Designing a small helical binder for RlmB

A tryptophan sits on a strand of the bacterial RNA methyltransferase RlmB, among charged side chains and glycine-containing loops. This patch is the site for a 74-residue minibinder.

Target sequence: MSRKRSEVGVSRRREGAQRRPRSGEPLQLRLPQGSRLIEGWNPVLEALRAGRRLQQVWLAADQNKNAATLLELAREIGVPVTEVDRQQLSVLTGGDEHQGVAAAAPPYEYVGVDAILERAAARGEEPFLLLLDHIEDPQNLGSLIRTAECAGVHGVVIPTRRAAGVTPAVGKASAGAIEYMPVARVTNLVQEMERLKERGLWVVGAHMEGERSLFDADLRGPVALVIGAEGRGLSRLVAERCDSRVYVPMWGRINSLNASVAGALLMYEVARSRSRIV

Starting binder: MTAIEFLEALAEYAMSQLEQSGATGPARRYFRTALERMDHLVGKFRSSDDPEEREKLARRVVHAFKFFMKSLRR

The predicted pose of the binder on its target:
């Protein structure tokens, strides 16, 4: 397969989404400056479903027959879709885990904590917030955001320092939940905890030396859960400023849980108490 | 009436309203937990000698009481 002229070689195309391989040198894809990369089927699909104004979608040629929903959503929003080969995507994403799809999006937009509280009020629900203390692993942050979206959390609060931010890796780990779960960044987590208490929230920390088992705690009402780093747990001041601390009972030889697993247990205990899950 | 006496009276009234309600089982457990939270805040108020902290704690006790009473009437 070849085309050309002369410079008869390869013709380059701009908008208009043309497939144009040429022998020798594939066209390298470039992420627009300042854009965030969204990689993978579910993250791109959820961004489209959320109505995100994506700048570009790249779709592997061998995925085109399976992409009817994605193509329809992109058309409704007016997002350009360019058919590419998988090698071009692998170069763009730096790996082979893209599942044949990627997108360029505007930078992630954090919200203020007040917007999270307004979201709860608009839904007629008592606030349910997740606060993270020293969560630096993007996989843990992504999993926590994903679980929070599933559990009905109204927003996630992270500190600006000693924490992962919402990066492409976090977006991928969240399976696209970052498109629906508001995330706030605060400079002083303890100060924000005090403000939430004054707004009527009960602040509950996960702590190995907590005064009550998670399963004996009643977490109904306005609540903020605080999850700390795996192993280290909550920093001393954060733990001290919680209204209460709960521990996850353990009966095995291993006496610690991954941070995202511990967070999921706490979040679903709140969800259970609110929904009366049998 | 002093501030601590007022807050203690709110907690005592909330307790008496729960007993009058006849709540049993899971509903009673929920309201007892809410009372424990209210008692916790009153205890912190009693042991604090910081006027700013005491004021914040008093507001939280009143908020918890109002929420308790609203929930109990349902």
């Amino acid at each position: 397969m070849s085309r050309k002229r002369s410079e008869v070689g390869v013709s380059r195309r701009r908008e208009g989404a043309q497939r144009r391989p040429r022998s020798g040198e594939p066209l390298q894809l470039r992420l627009p400056q300042g854009s965030r990369l969204i990689e993978g089927w579910n993250p791109v699909l959820e961004a489209l479903r959320a109505g995100r104004r994506l700048q570009q979608v790249w779709l592997a040629a061998d995925q085109n027959k399976n992409a009817a929903t994605l193509l329809e959503l992109a058309r409704e929003i007016g997002v350009p879709v360019t058919e590419v080969d998988r090698q071009q995507l692998s170069v763009l994403t730096g790996g082979d885990e893209h599942q044949g799809v990627a997108a360029a999006a505007p930078p992630y937009e954090y919200v203020g904590v007040d917007a999270i509280l307004e979201r709860a009020a608009a839904r007629g629900e008592e606030p349910f917030l997740l606060l993270l203390d020293h969560i630096e692993d993007p996989q843990n942050l992504g999993s926590l955001i994903r679980t929070a979206e599933c559990a009905g959390v109204h927003g996630v609060v992270i500190p600006t320092r000693r924490a992962a931010g919402v990066t492409p890796a976090v977006g991928k780990a969240s399976a696209g939940a970052i498109e629906y779960m508001p995330v706030a960044r605060v400079t002083n987590l303890v100060q924000e905890m005090e403000r939430l208490k004054e707004r009527g929230l009960w602040v509950v920390g996960a702590h190995m030396e907590g005064e009550r088992s998670l399963f004996d705690a009643d977490l109904r009402g306005p609540v903020a859960l605080v999850i700390g780093a795996e192993g280290r747990g909550l920093s001393r001041l954060v733990a001290e400023r919680c209204d209460s601390r709960v521990y996850v009972p353990m009966w095995g030889r291993i006496n610690s849980l991954n941070a995202s697993v511990a967070g999921a247990l706490l979040m679903y205990e709140v969800a259970r108490s609110r929904s009366r899950i049998v | 009436m002093t501030a601590i006496e007022f807050l203690e009276a709110l907690a005592e009234y909330a307790m008496s309203q729960l007993e009058q309600s006849g709540a049993t089982g899971p509903a009673r457990r929920y309201f007892r937990t809410a009372l424990e939270r209210m008692d916790h805040l009153v205890g912190k108020f009693r042991s604090s000698d910081d006027p700013e902290e005491r004021e914040k704690l008093a507001r939280r006790v009143v908020h918890a009481f109002k929420f308790f009473m609203k929930s109990l009437r349902r």

Every structure and binding outcome here is computed, not measured. Residues numbered above 100 are the target's, and all others are the binder's. At the start, binder helix 2 lies against the tryptophan, W202, and the D218–R220 loop, while helix 3 reaches K197, E198 and D243. Each design is compared with the parent, the best one so far.

Does the E36->D + R60->Q + R74->K variant hold on to the target more tightly? Result: seemingly not; its predicted grip loosens, and the parent stays. E36 pairs with R212 in the parent, and R60 lies along K197 while forming a salt bridge to D243. Shortening one and neutralising the other may cost both bridges, but the variant cannot be placed reliably.

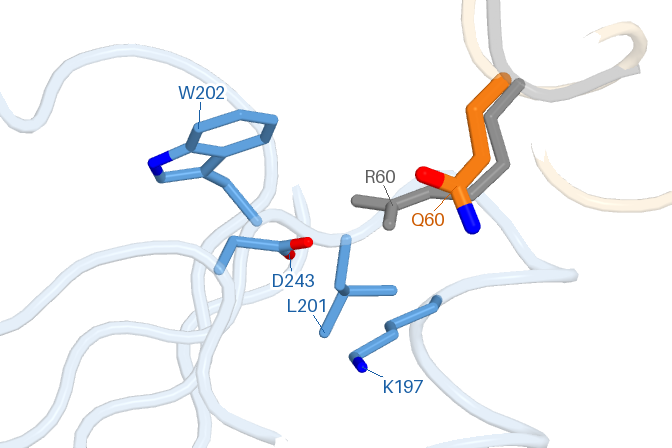
R60->Q on the parent's pose near K197, W202 and D243, with the old side chain gray, the new one orange and target residues blue. Here and below, any dashes link polar atoms that lie close in one sampled model; the discussion ignores those that don't recur across predictions.

True or false: R29->D + H63->T strengthens binding. Result: true, predicted binding improves greatly, giving a new parent. On helix 2, R29 has no steady partner, whereas D29 brushes the oppositely charged R220. On helix 3, H63's packing against G200 gives way to light threonine contact with E198–G200, and R59 gains a salt bridge to E198. The smaller side chain may let that helix settle, though the credit cannot be divided.

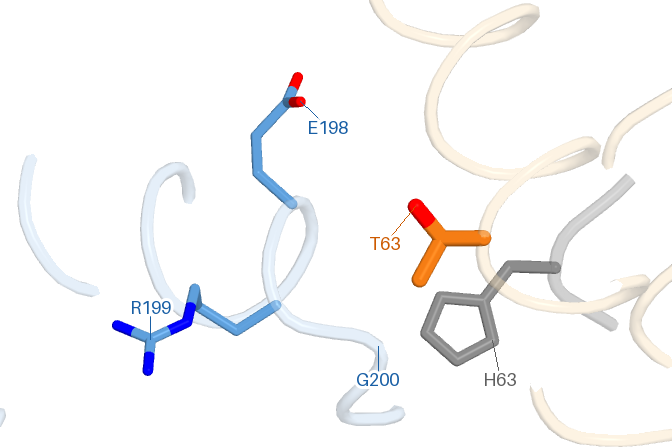
H63->T beside E198, R199 and G200.

Does Y30->H + R60->Y + F67->M bind more tightly or more loosely than the parent? Result: far more loosely, by prediction, with no dependable pose. The parent's Y30 hydrogen-bonds to E126 and rests against R220, while F67 only grazes the target. Histidine may fall short of E126, and tyrosine cannot replace R60's charge.

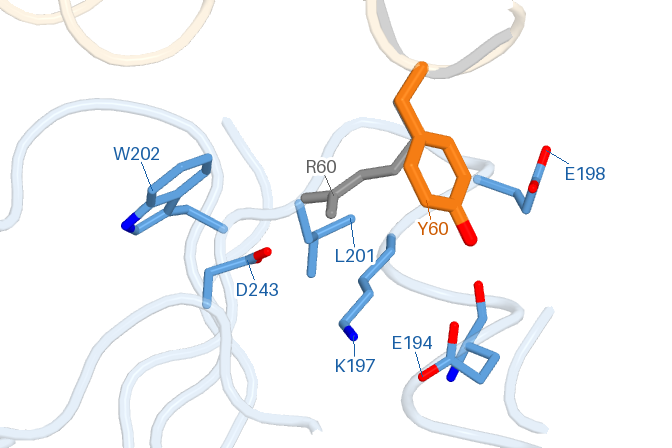
R60->Y on the parent's pose near K197, E198 and D243.

What is the net effect of I4->E + T63->V? Result: essentially none is predicted, so the parent stands. Position 4, on helix 1, has no steady target contact either way. Valine, shaped like threonine, keeps the same light touch on E198–G200, suggesting that the hydroxyl is dispensable.

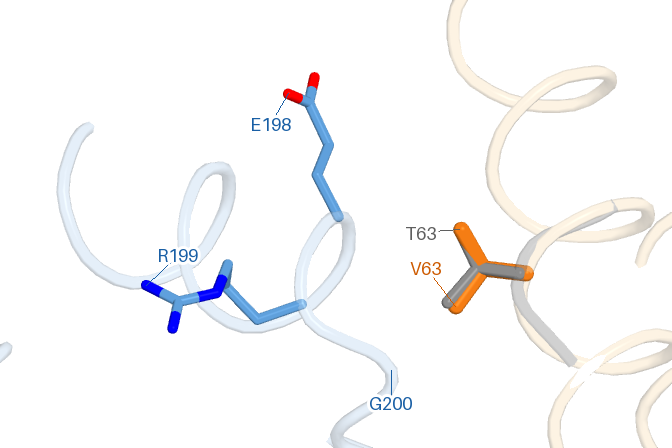
T63->V beside E198, R199 and G200.

Is H40->R + L41->M + R59->K affinity-enhancing, affinity-reducing or neutral? Result: strongly reducing in the model, and it is dropped. R40 still leans on W202 and adds a hydrogen bond to D243's backbone. However, M41 hardly reaches the tryptophan that leucine packs against, and K59 loses the bridge to E198. Those losses probably outweigh the new bond.

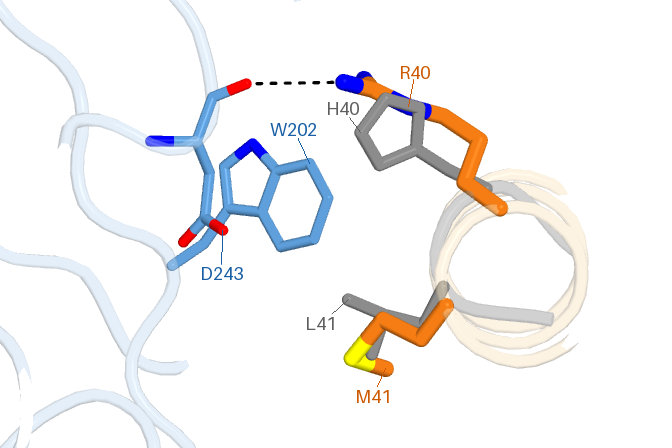
H40->R + L41->M beside W202 and D243.

Does F67->Q + S71->K tighten the hold? Result: seemingly yes; predicted binding improves, and this becomes the parent. Where phenylalanine skims R199 and G200, glutamine hydrogen-bonds to R199's backbone. K71 just reaches the acidic E126, where serine has no steady partner, and Y30 gains packing against G221. Polar groups appear to suit this end of helix 3.

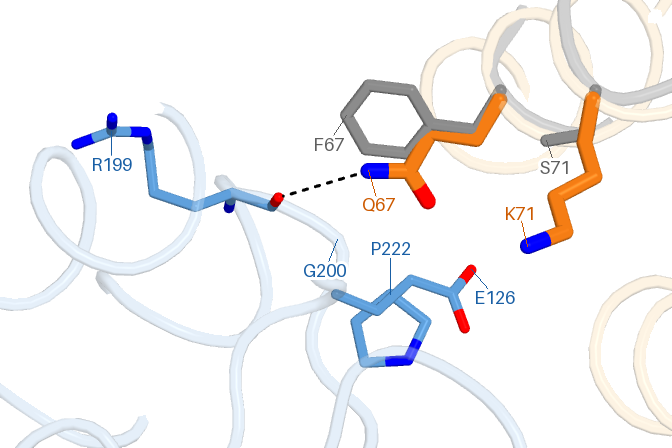
F67->Q + S71->K near E126, R199 and G200.

True or false: R60->E + K71->Y strengthens binding. Result: false; predicted binding is much weaker, and the parent remains. Glutamate might seem a good neighbour for K197, but it would also face the acidic D243. Tyrosine meanwhile removes the positive charge near E126. Without a trustworthy pose, both explanations are tentative.

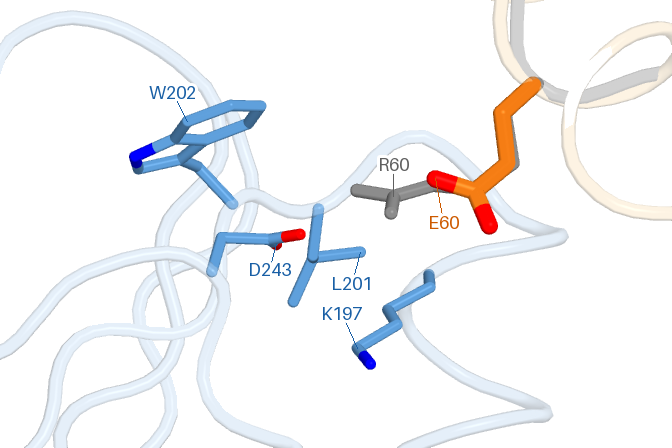
R60->E on the parent's pose near K197 and D243.

Is D29->E + R60->W tighter or looser than the parent? Result: much looser, according to the model, which finds no convincing placement. Position 29 keeps its charge and only brushes D218 and R220 in the parent. The likelier cause is tryptophan, which offers bulk but no salt bridge to D243.

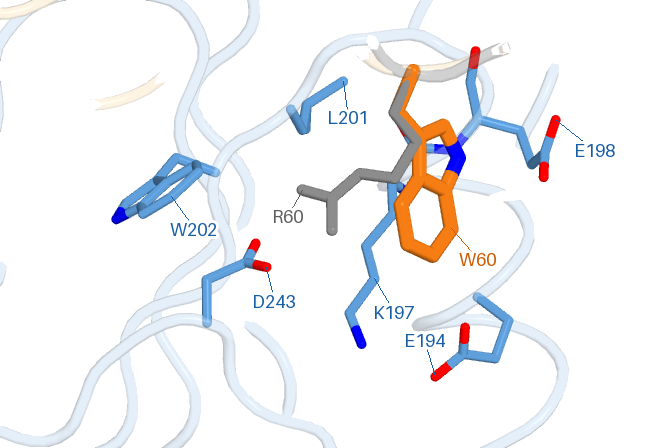
R60->W on the parent's pose near K197, W202 and D243.

What does Y30->F + T63->I do to binding overall? Result: a predicted net loss, so neither is kept. I63 packs against E198, a closer contact than threonine makes. F30 still touches E126 but loses the hydrogen bond, along with packing on R220 and G221. The tyrosine hydroxyl may anchor the ring, although isoleucine's extra bulk could also matter.

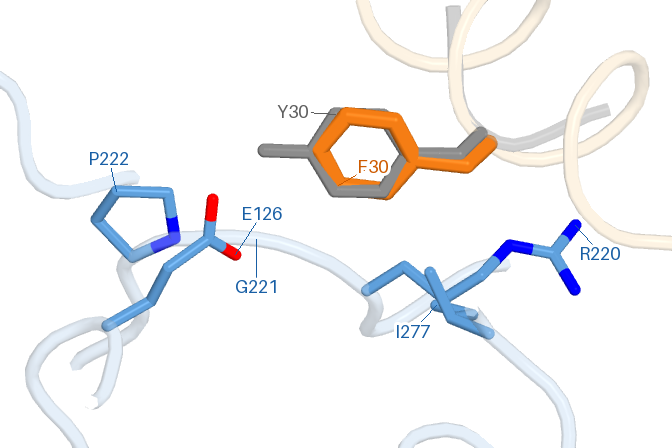
Y30->F near E126, R220 and G221.

How would you categorise P26->E + D29->A + A64->L? Result: affinity-enhancing by prediction, and all three carry forward. P26 and A64 have no steady target contacts. E26, on helix 2, bridges to both R220 and R276, while L64, on helix 3, packs against G200, where the absence of a side chain leaves room. A29 still grazes R220, so an acid there seems unnecessary in this combination.

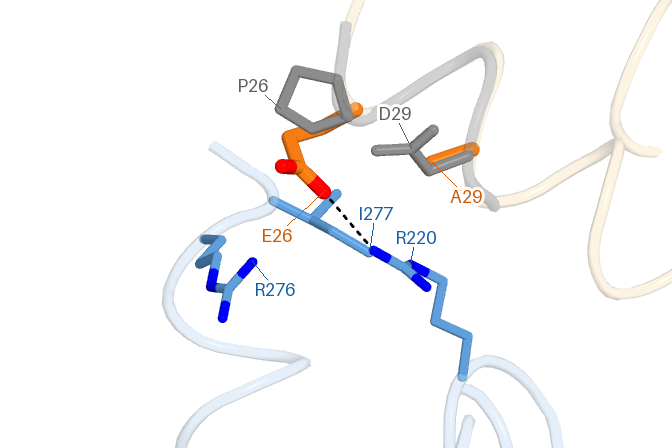
P26->E + D29->A near R220 and R276.

Does K56->A + R60->Y grip more firmly? Result: seemingly not; the predicted grip loosens sharply, and the parent is retained. K56, on helix 3, only skims E198, so losing R60's bridge to D243 is the stronger suspect. As with every replacement of R60 so far, no reliable pose emerges.

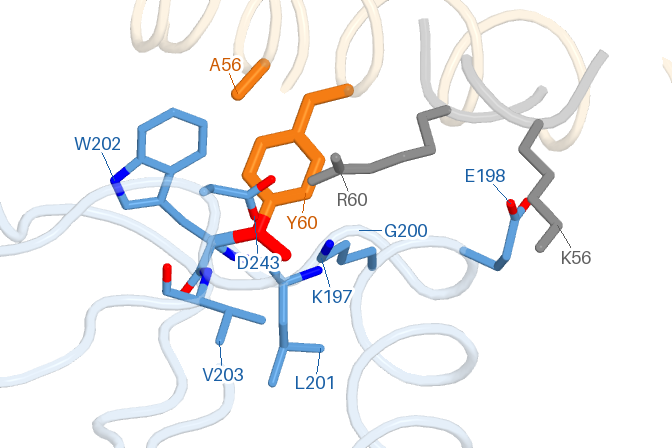
K56->A + R60->Y on the parent's pose near K197, E198 and D243.

True or false: A29->H + Q67->E strengthens binding. Result: false; computed binding weakens, and both are discarded. H29 makes fuller contact with R220, but E67 loses steady contact altogether. Glutamine's amide can donate a hydrogen bond to backbone oxygen and a carboxylate cannot, which may explain the lost link to R199.

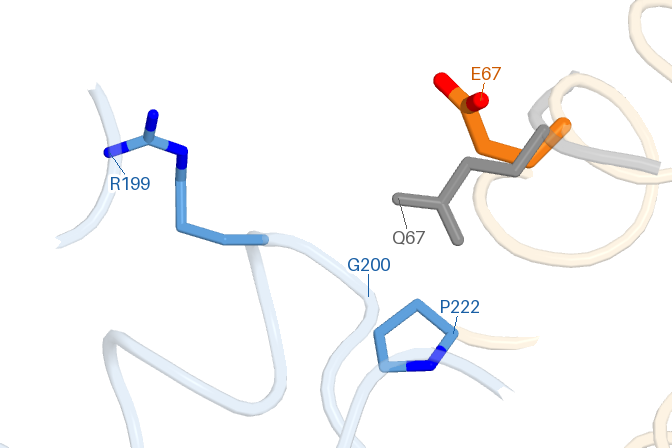
Q67->E near R199 and G200.

Does Q17->E + H40->F bind more tightly or more loosely? Result: neither; it is predicted to bind about as well, leaving the parent in place. Position 17, on helix 1, stays out of the interface. Phenylalanine rests on W202 as histidine does, so either ring seems to serve.

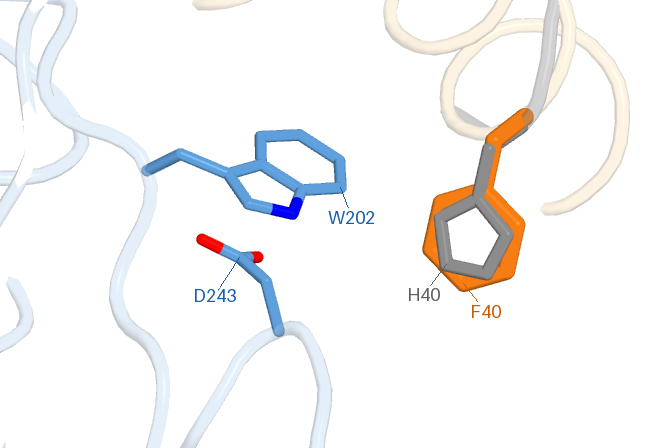
H40->F beside W202 and D243.

What is the net effect of E26->M + R37->W? Result: a large predicted loss, with no credible pose, so the parent stays. Methionine cannot form E26's salt bridges. R37, on helix 2, lies against W202 while hydrogen-bonding to the backbone of D218 and R220, a combination that tryptophan is poorly shaped to reproduce. Either mutation could be responsible.

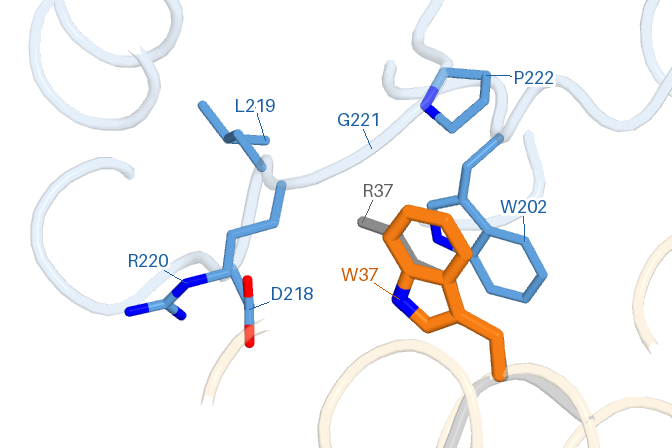
R37->W on the parent's pose near W202, D218 and R220.

The best design overall carries P26->E + R29->A + H63->T + A64->L + F67->Q + S71->K. It is predicted to bind far better than the start, with a confidently modelled interface in which K71 forms a salt bridge to E126.

Final binder: MTAIEFLEALAEYAMSQLEQSGATGEARAYFRTALERMDHLVGKFRSSDDPEEREKLARRVVTLFKQFMKKLRR

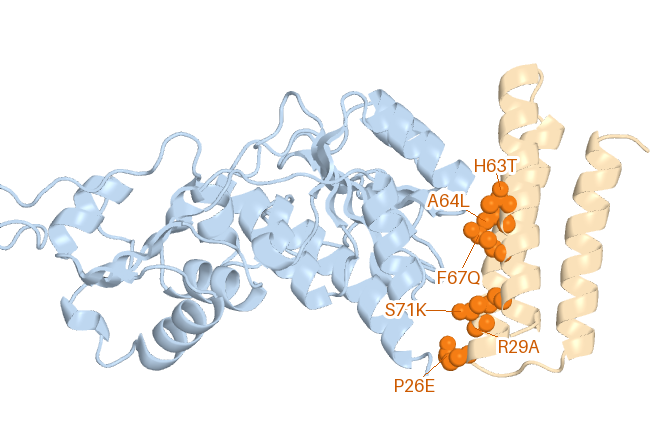
The final complex, with the target pale blue, the binder pale orange and side chains that differ from the start as orange spheres.

So what does this target want? On helix 2, the predictions favor covering W202 with R37, a ring at 40 and leucine at 41. They favor an acid at 26 for R220 and R276, and tyrosine at 30 for E126, with T33 bonding to D218. On helix 3, they favor arginines at 59 and 60 for E198 and D243, a small side chain at 63, leucine at 64 over G200, glutamine at 67 for R199's backbone, and lysine at 71 for E126.

Because the mutations come in groups, each preference is an inference. The predictions argue most consistently against replacing R60, despite its like-charged neighbour K197. They also discourage an acid at 67, and giving up salt bridges or hydrogen bonds for extra hydrophobic bulk.